Researcher: How does the starting minibinder sit on its target, a bacterial phosphoglycolate phosphatase?

Target: MTPKLVIFDCDGVVVDSEILTNSFLRDEMAAHGLDLPLEQIMGLFVGGTISGVAVQARDMGATLPADWVETFYPRICEVLARGTPMIAGIVGVLERLEQAGIPYSIGSNGRHMKMRTTLGQHPELASRFTTNVFAATDVARPKPAPDLFLHAAQAMGHAPAHCVVIEDSPTGARAAQAAGMRCFGYAPEGDGAKLVAEGAHVFRSMDDLPALLAL

Starting design: DKEEEQAVFEAFYPFLPFYLEVRKENPKDEEITAAMDELFRAVFRAADDFIAENSPHSGTPKYL

The two are predicted to dock like this:
């Protein structure tokens, strides 16, 4: 069934930011006395808030400065600004949506300036993602609440039943389900079981997405 | 408002390739790269604060 609107998550779906974010976080924790392997960092903190990370890291023995939360955010965004690749195949998907006359947007728990930092490095993305970018600060409740995806649909002028969400996280898939939207779960490296558990149809390559969207 | 937010984004976009190009041209110059990284953090913080202050839900936590 061809959608009337496609709503993309940003990190891990449009921009390949997650290895950079998690590698930097691992190094920050190690510098403050919490030396964990990358896989454990990812398992503990992916999708979390920076303040929640600070609480949990301190509980585990990290000696984070009192102002760590405030100063960390510009530092992680600086890391991302130094080079965040596009997700392989994403521009091709956007081109196919344009050829089909199907609008699209971004809905992310990330703040607008983080997204502009990663998207802005790529003319192909910056030219396409202008007023159609929605962040958690735009709504009352972040993912996994449906508020963000419902807001994106309303702002773009489409009923939730006609929208499709492209996500890579269980939290985002849950938000799509709560919004009454179909969800395709991008899982290039894993089996996507947590995405399936939240109602997503898992796919492994952006090259497969046009067929899944019936383009 | 939306027009002011968009103006901030449009001003920020030319800064990114400038920042990246200066770093790429001077990869081993610690003085230049440190100055550029500090400039990035200052520009980012100012823009991020402005956007958040003009958002309906500025109290939403920052996500990774």
């Amino acid at each position: 069934m061809t959608p009337k609107l496609v709503i993309f998550d940003c990190d891990g779906v449009v921009v390949d930011s997650e290895i950079l974010t998690n590698s930097f976080l691992r190094d920050e924790m190690a510098a403050h006395g919490l030396d964990l392997p990358l896989e454990q960092i990812m398992g503990l903190f992916v999708g979390g808030t920076i303040s929640g990370v600070a609480v949990q890291a301190r509980d585990m023995g990290a000696t984070l400065p009192a102002d760590w939360v405030e100063t960390f955010y510009p530092r992680i965004c600086e890391v991302l600004a130094r080079g965040t690749p596009m997700i392989a195949g994403i521009v091709g998907v956007l081109e196919r949506l344009e050829q089909a006359g199907i609008p699209y947007s971004i809905g992310s728990n990330g703040r607008h300036m983080k997204m502009r930092t990663t998207l802005g490095q790529h003319p192909e993305l910056a030219s396409r993602f202008t007023t159609n970018v929605f962040a958690a600060t735009d709504v009352a409740r972040p993912k996994p609440a449906p508020d963000l995806f419902l807001h994106a649909a309303q702002a773009m002028g489409h009923a939730p039943a006609h929208c499709v969400v492209i996500e890579d996280s269980p939290t985002g898939a849950r938000a799509a389900q709560a919004a009454g939207m179909r969800c395709f779960g991008y899982a290039p490296e894993g089996d996507g079981a947590k995405l399936v558990a939240e109602g997503a149809h898992v796919f492994r390559s952006m090259d497969d997405l046009p067929a899944l969207l019936a383009l | 408002d939306k027009e002011e937010e968009q103006a901030v984004f449009e001003a920020f976009y030319p800064f990114l390739p400038f920042y990246l190009e200066v770093r790429k041209e001077n990869p081993k110059d610690e003085e230049i790269t440190a100055a550029m990284d500090e400039l990035f953090r200052a520009v980012f913080r100012a823009a991020d604060d402005f956007i958040a202050e003009n958002s309906p839900h500025s109290g939403t936590p920052k996500y990774l």

Modeller: All structures and outcomes here are computed predictions, with nothing measured. Two binder helices and a tail make the interface. Phe9, Phe12, Tyr13 and Leu16 on the first helix cover the target helix around Met113 and Thr117. Phe40 and Phe44 on the second lie along the target's Tyr73 to Ala81. The tail passes target Thr137 and ends with Leu64 against target Phe45 and Val53.

Researcher: What happens with R23K, P61Y and Y63L?

Modeller: This trial ranks far worse than the start. In the tail, Tyr61 reaches target Ala140 and Pro142, but both it and Leu63 give up target Thr49. On the first helix, Lys23 stops packing against target Arg82 while keeping a positive charge nearby. Uncovering Thr49 may be costly, though no substitution is isolated.

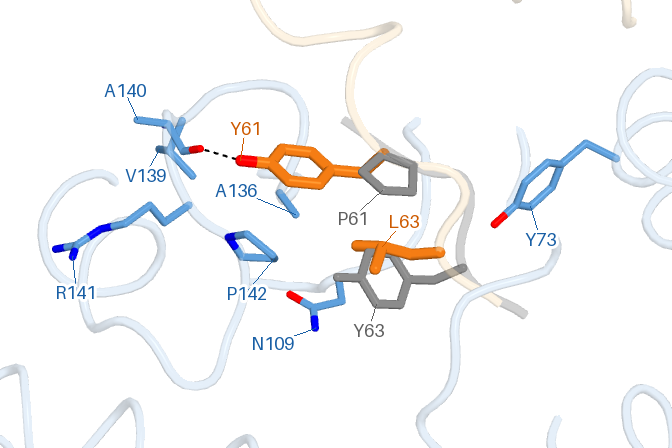
Y63L and P61Y near target Asn109, Ala140 and Pro142, with old side chains gray, new ones orange and target residues blue. The close-ups each come from a single predicted structure, whose polar contacts are dashed; the text follows the consensus of the predictions, so the two can differ.

Researcher: And R41N with H57D?

Modeller: The pair is predicted to be neutral, so the start stays. On the second helix, Asn41 replaces a salt bridge to target Glu78 with a hydrogen bond. In the tail, Asp57 loses histidine's backbone bond to target Thr137 and most of its packing. New contacts from the first helix may compensate.

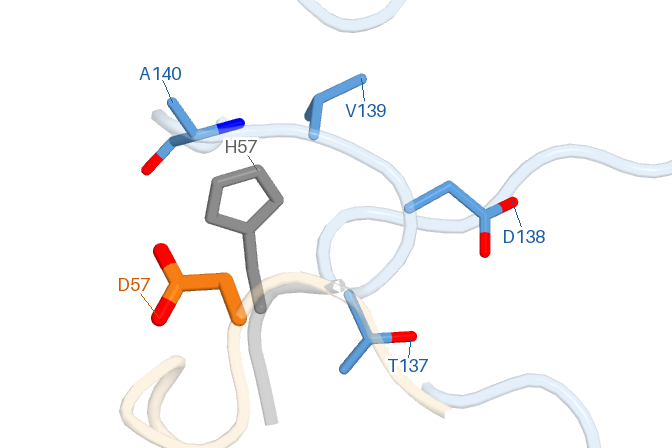
H57D beside target Thr137, Val139 and Ala140.

Researcher: What about L20Q and T60I?

Modeller: They are predicted to be beneficial, and both enter the running best. On the first helix, Leu20 rests against target Arg82, whereas glutamine's amide hydrogen-bonds to the backbone of target Ala81. In the tail, Ile60 keeps target Ala136 and Thr137 and adds Pro142, whose ring suits a nonpolar neighbour. Either gain could be responsible.

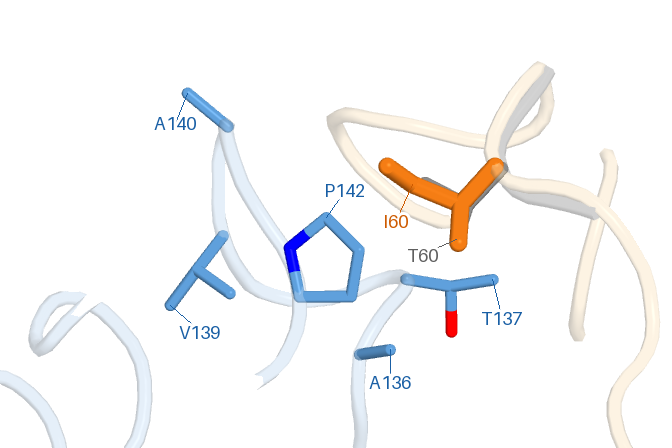
T60I beside target Ala136, Thr137 and Pro142.

Researcher: How do F9L and P17Q fare?

Modeller: They rank level with the running best and are not kept. Leu9 holds target Arg116 but loses His112 and Met113, which the larger ring reaches. Position 17, also on the first helix, has no lasting target contact either way. The ring at 9 appears dispensable here.

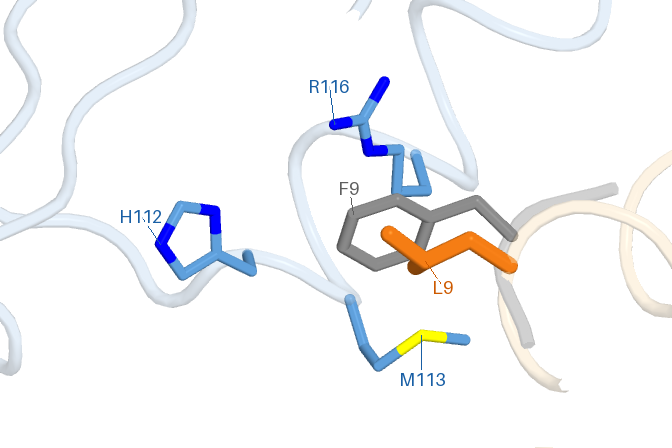
F9L facing target His112, Met113 and Arg116.

Researcher: What of D37L, F40L and R45Q on the second helix?

Modeller: That design ranks far worse. It has no reliable modelled placement, so only the old contacts can guide us. Asp37 forms a salt bridge with target Arg82, Phe40 covers target Cys77, Glu78 and Ala81, and Arg45 only grazes the target. Losing the charge pair, the broad ring or both is a plausible cause.

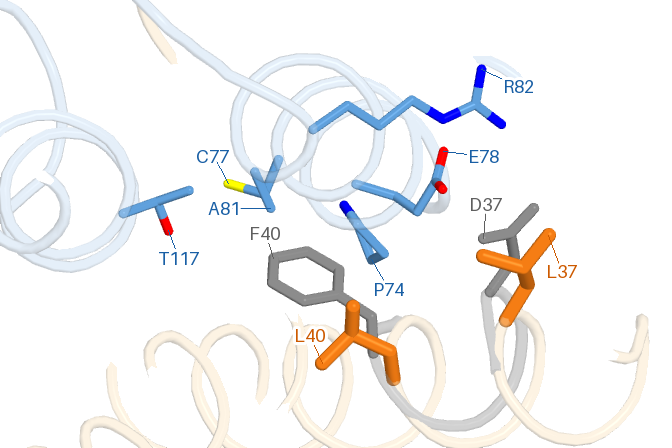
F40L and D37L with target Cys77, Glu78, Ala81 and Arg82.

Researcher: And E5V, F9L and K62L together?

Modeller: They are predicted to be strongly deleterious. Position 5 makes no stable contact before or after, and Leu9 again keeps only target Arg116. In the tail, Leu62 retains the backbone bond to target Ile50 and adds packing there. Binder Phe12 and Tyr13 lose some contacts, hinting at a shifted first helix, but this does not readily explain so large a drop.

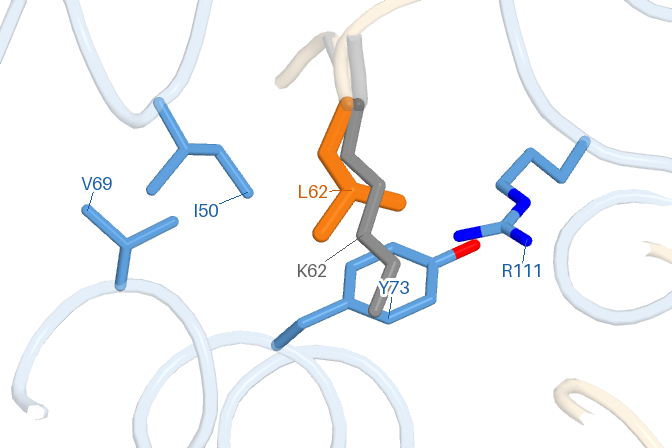
K62L among target Ile50, Tyr73 and Arg111.

Researcher: What if K62L comes with P17Q and A52V?

Modeller: This ranks better, and all three join the running best. Leu62 adds packing against target Ile50 and removes a positive charge beside target Arg111. On the second helix, Val52 rests against that arginine, which alanine hardly reaches. Gln17 still has no regular partner, while binder Lys2 gains a salt bridge to target Asp138. Closer packing around Arg111 may help, but the credit cannot be divided.

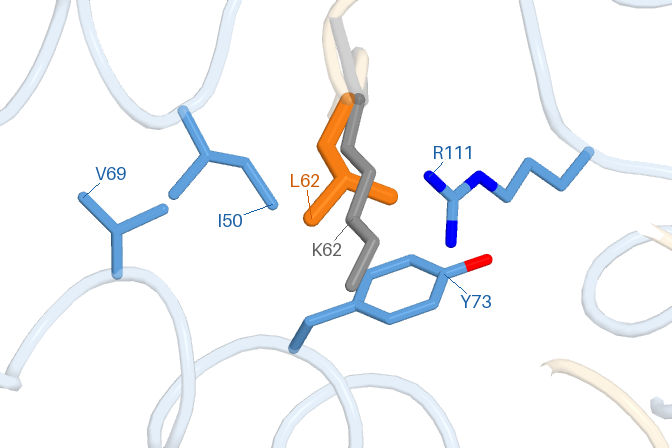
K62L with target Ile50, Val69, Tyr73 and Arg111.

Researcher: How about F40V, R41K and D48Y?

Modeller: The set ranks far worse, and its placement is too uncertain to assign contacts. In the running best, Arg41 and Asp48 form salt bridges with target Glu78 and Arg111 respectively. Lysine keeps the charge at 41, but tyrosine replaces the acid at 48 with a bulky ring, and valine offers much less surface than Phe40. These changes may unseat the second helix.

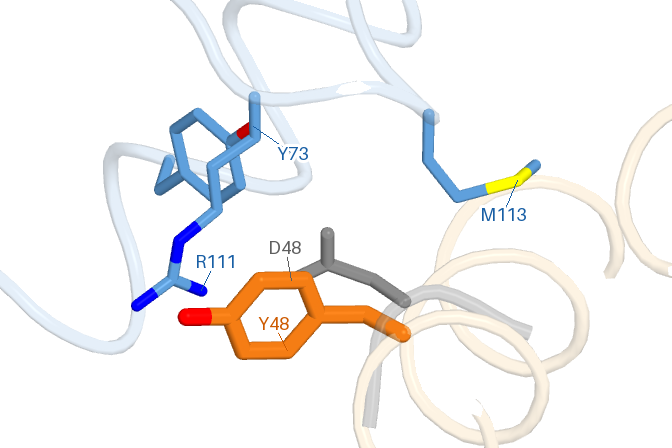
D48Y laid onto the earlier design's pose, near target Tyr73, Arg111 and Met113.

Researcher: What do L16F and F40Y do?

Modeller: Their predicted effect is strongly deleterious. Phe16 keeps most of leucine's partners but loses target Gly120. Tyr40 hydrogen-bonds to target Thr117 but no longer packs against Cys77. Both positions face target Ala81 and Thr117, so enlarging them together may crowd a shared space, outweighing the new bond.

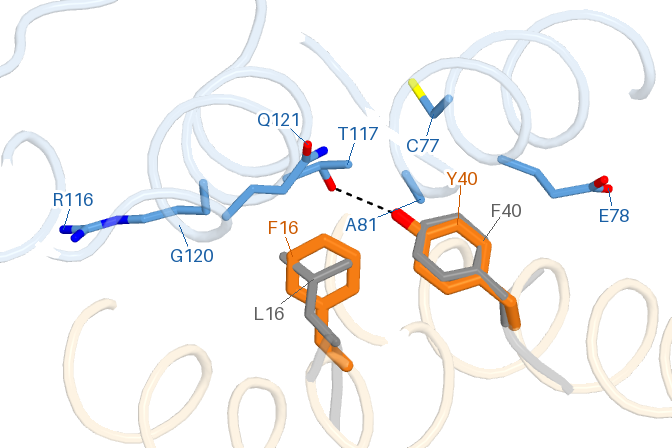
F40Y and L16F around target Cys77, Ala81, Thr117 and Gly120.

Researcher: And E5F, I51L and L64Q?

Modeller: This trial ranks worse. Phe5 picks up target His112 as Leu51, on the second helix, lets go of it. Leu64 nestles against target Phe45, Ile50 and Val53, with its backbone bonded to target Gly48 and Lys114, whereas Gln64 only skims the surface. A polar amide probably suits that oily patch poorly.

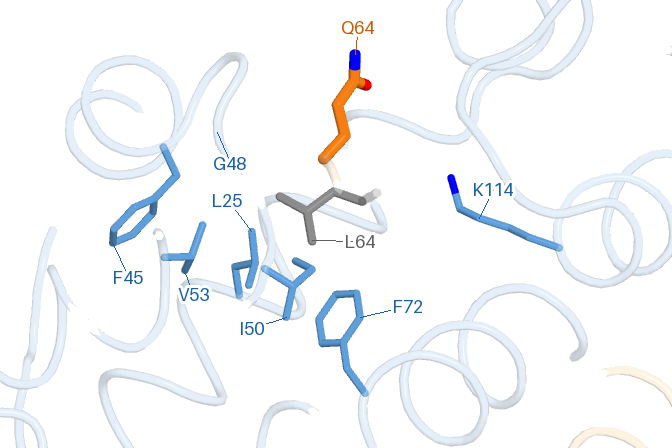
L64Q near target Phe45, Gly48, Ile50 and Val53.

Researcher: What about Y19F with L62R?

Modeller: These are predicted to be neutral, and neither is kept. On the first helix, Phe19 meets target Ala81 and Arg82 without tyrosine's hydroxyl. Arg62 preserves leucine's packing and backbone bond while restoring a positive charge near target Arg111. That tolerance argues against charge removal alone explaining the earlier gain with K62L.

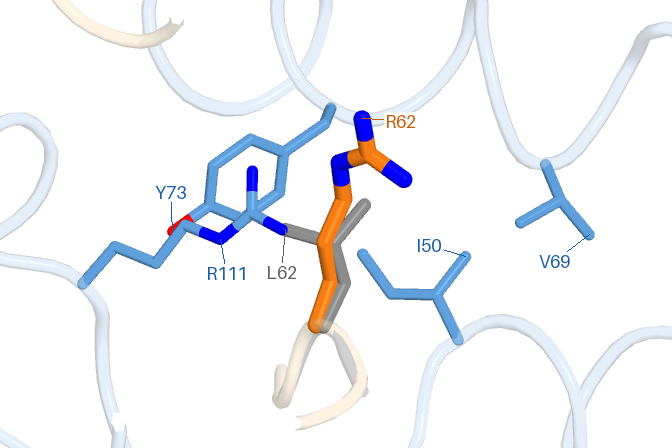
L62R beside target Ile50, Tyr73 and Arg111.

Researcher: How do K2L and F9I compare?

Modeller: They rank about the same, leaving the running best unchanged. Leu2 loses lysine's salt bridge to target Asp138 and its hydrogen bond to the Val133 backbone. Ile9 drops target His112 and Met113 but keeps Arg116. These lost contacts, early in the first helix, seem to contribute little.

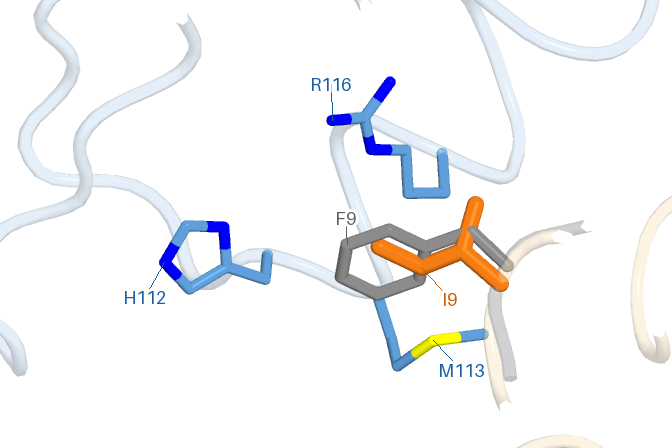
F9I facing target His112, Met113 and Arg116.

Researcher: And D48E with L62I?

Modeller: The prediction is neutral, so they are not carried forward. The longer Glu48 keeps the salt bridge to target Arg111 and also touches Tyr73. Ile62 has the same partners as leucine, including the backbone bond to target Ile50. Preserving the chemistry at both sites probably explains the tolerance.

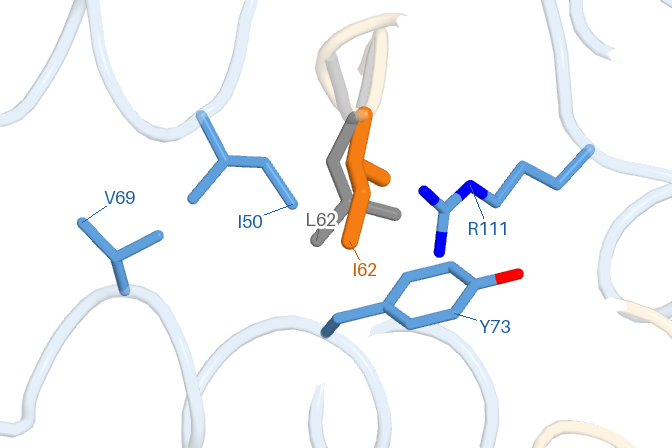
L62I among target Ile50, Tyr73 and Arg111.

Researcher: What comes of H57L and Y63A?

Modeller: The pair is predicted to be deleterious. Leu57 still touches target Val139 and Ala140 but loses the backbone bond to Thr137. Tyr63 spans target Gly48, Thr49, Asn109 and Pro142; alanine keeps only Asn109, though its backbone bonds to target Tyr73. Since the trial containing H57D is neutral, losing the tyrosine ring is the likelier cause.

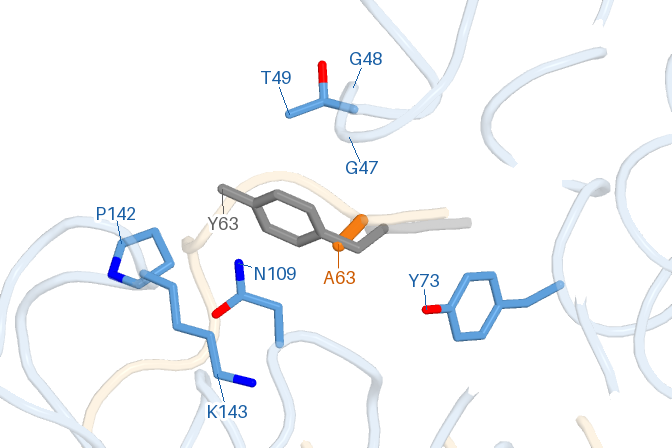
Y63A near target Gly48, Thr49, Asn109 and Pro142.

Researcher: What about F9N, Y13R and I51K?

Modeller: That combination ranks worse. Asn9 hydrogen-bonds to target Arg116 but loses His112 and Met113. Arg13 gives up tyrosine's hydrogen bond to that arginine and retains only target Ala126. Lys51 keeps isoleucine's packing but brings its charge close to target Arg116. Adding two positive side chains around an already positive patch may be unfavorable.

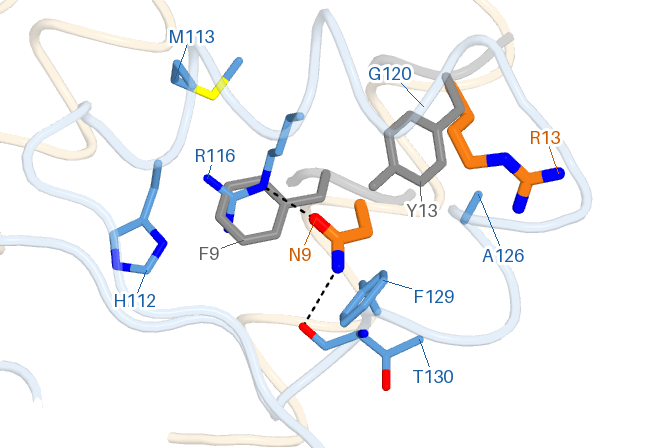
F9N and Y13R around target His112, Arg116 and Ala126.

Researcher: How does F40I with S58D fare?

Modeller: It ranks far worse. Phe40 reaches target Cys77, Glu78, Ala81 and Thr117, bridging two helices, while Ile40 touches only Glu78. In the tail, Ser58 merely brushes target Arg111, and Asp58 has no settled partner. The lost aromatic bridge is the likelier explanation, consistent with the other trials that change Phe40.

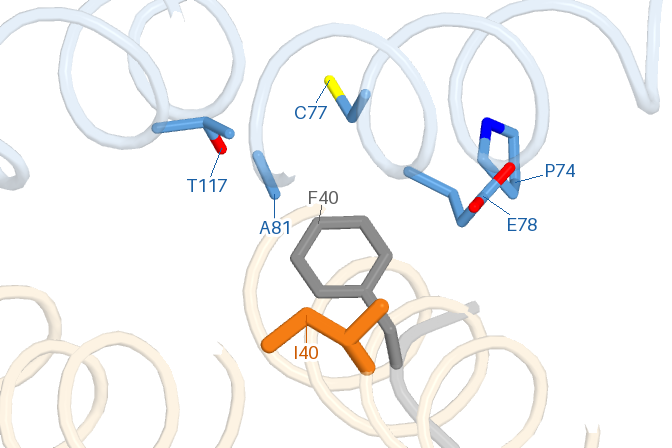
F40I facing target Cys77, Glu78, Ala81 and Thr117.

Researcher: And D48L, H57N and Y63T?

Modeller: Together they are predicted to be strongly deleterious. Leu48 touches target Tyr73 but cannot form the salt bridge to Arg111. Asn57 hydrogen-bonds to the target backbone at Thr137 and Val139, and Thr63 does so at Asn109, yet both pack less widely than before. The new bonds apparently cannot make up for the lost charge pair and rings.

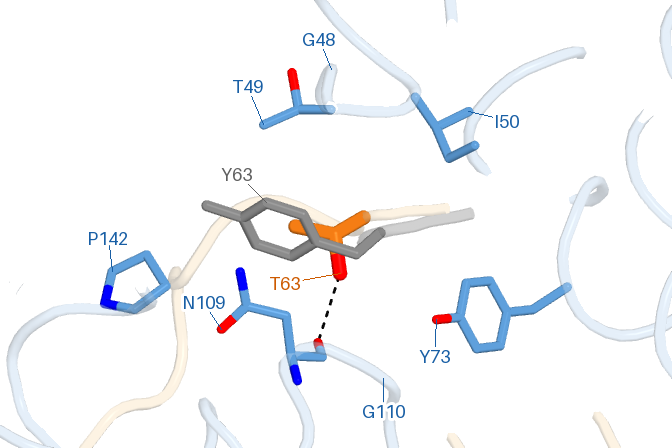
Y63T beside target Thr49, Asn109 and Pro142.

Researcher: What happens with L16K and A47P?

Modeller: The design ranks far worse, with no dependable model of how it sits. Lysine puts a charge where Leu16 fits against target Ala81, Thr117, Gly120 and Gln121. Ala47 touches target Met113 from within the second helix, which proline, lacking a backbone amide hydrogen, could distort. Either might disrupt the interface.

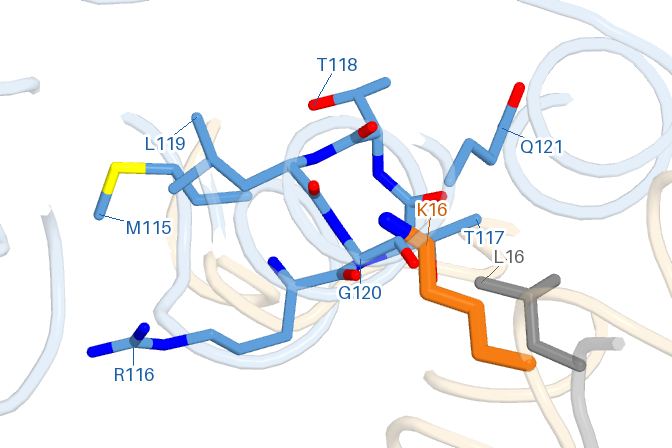
L16K laid onto the earlier design's pose, near target Thr117, Gly120 and Gln121.

Researcher: Which design is best overall?

Modeller: The one carrying P17Q, L20Q, A52V, T60I and K62L. It ranks far better than the start, and its interface is predicted with confidence.

Final design: DKEEEQAVFEAFYPFLQFYQEVRKENPKDEEITAAMDELFRAVFRAADDFIVENSPHSGIPLYL

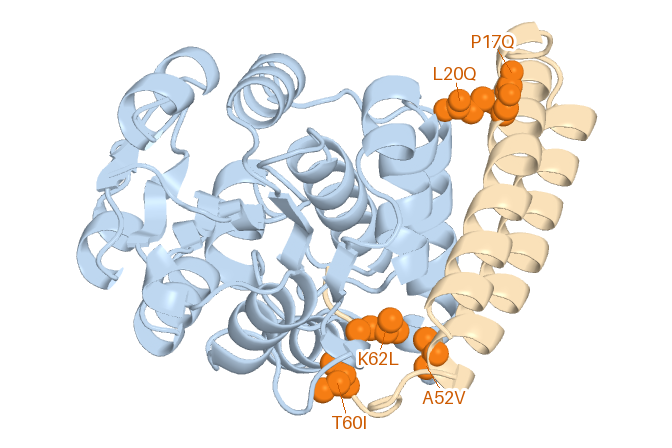
The final complex, with the target pale blue, the binder pale orange and side chains that differ from the start as orange spheres.

Researcher: What does this target want from a binder?

Modeller: The predictions favor a nonpolar core, with Phe40 and Leu16 fitted between target Ala81 and Thr117, supported by Phe12 and Phe44, which are never varied. Around it they favor Tyr13 at target Arg116, an acid at 48 facing target Arg111, and Gln20 bonding to the target backbone. In the tail they favor Tyr63 across target Thr49 and Pro142, and Leu64 in the hydrophobic patch. Val52 and Ile60 add modest nonpolar packing. Position 62 accepts leucine, isoleucine or arginine, each keeping the backbone bond to target Ile50, and positions 2, 9 and 19 also allow some change.

The predictions disfavor replacing Phe40, shrinking Tyr63, making 64 polar, removing the acid at 48, adding bulk or charge at 16, placing positive charges near target Arg116, and putting proline inside the second helix. Because substitutions come in groups, each of these preferences remains an inference.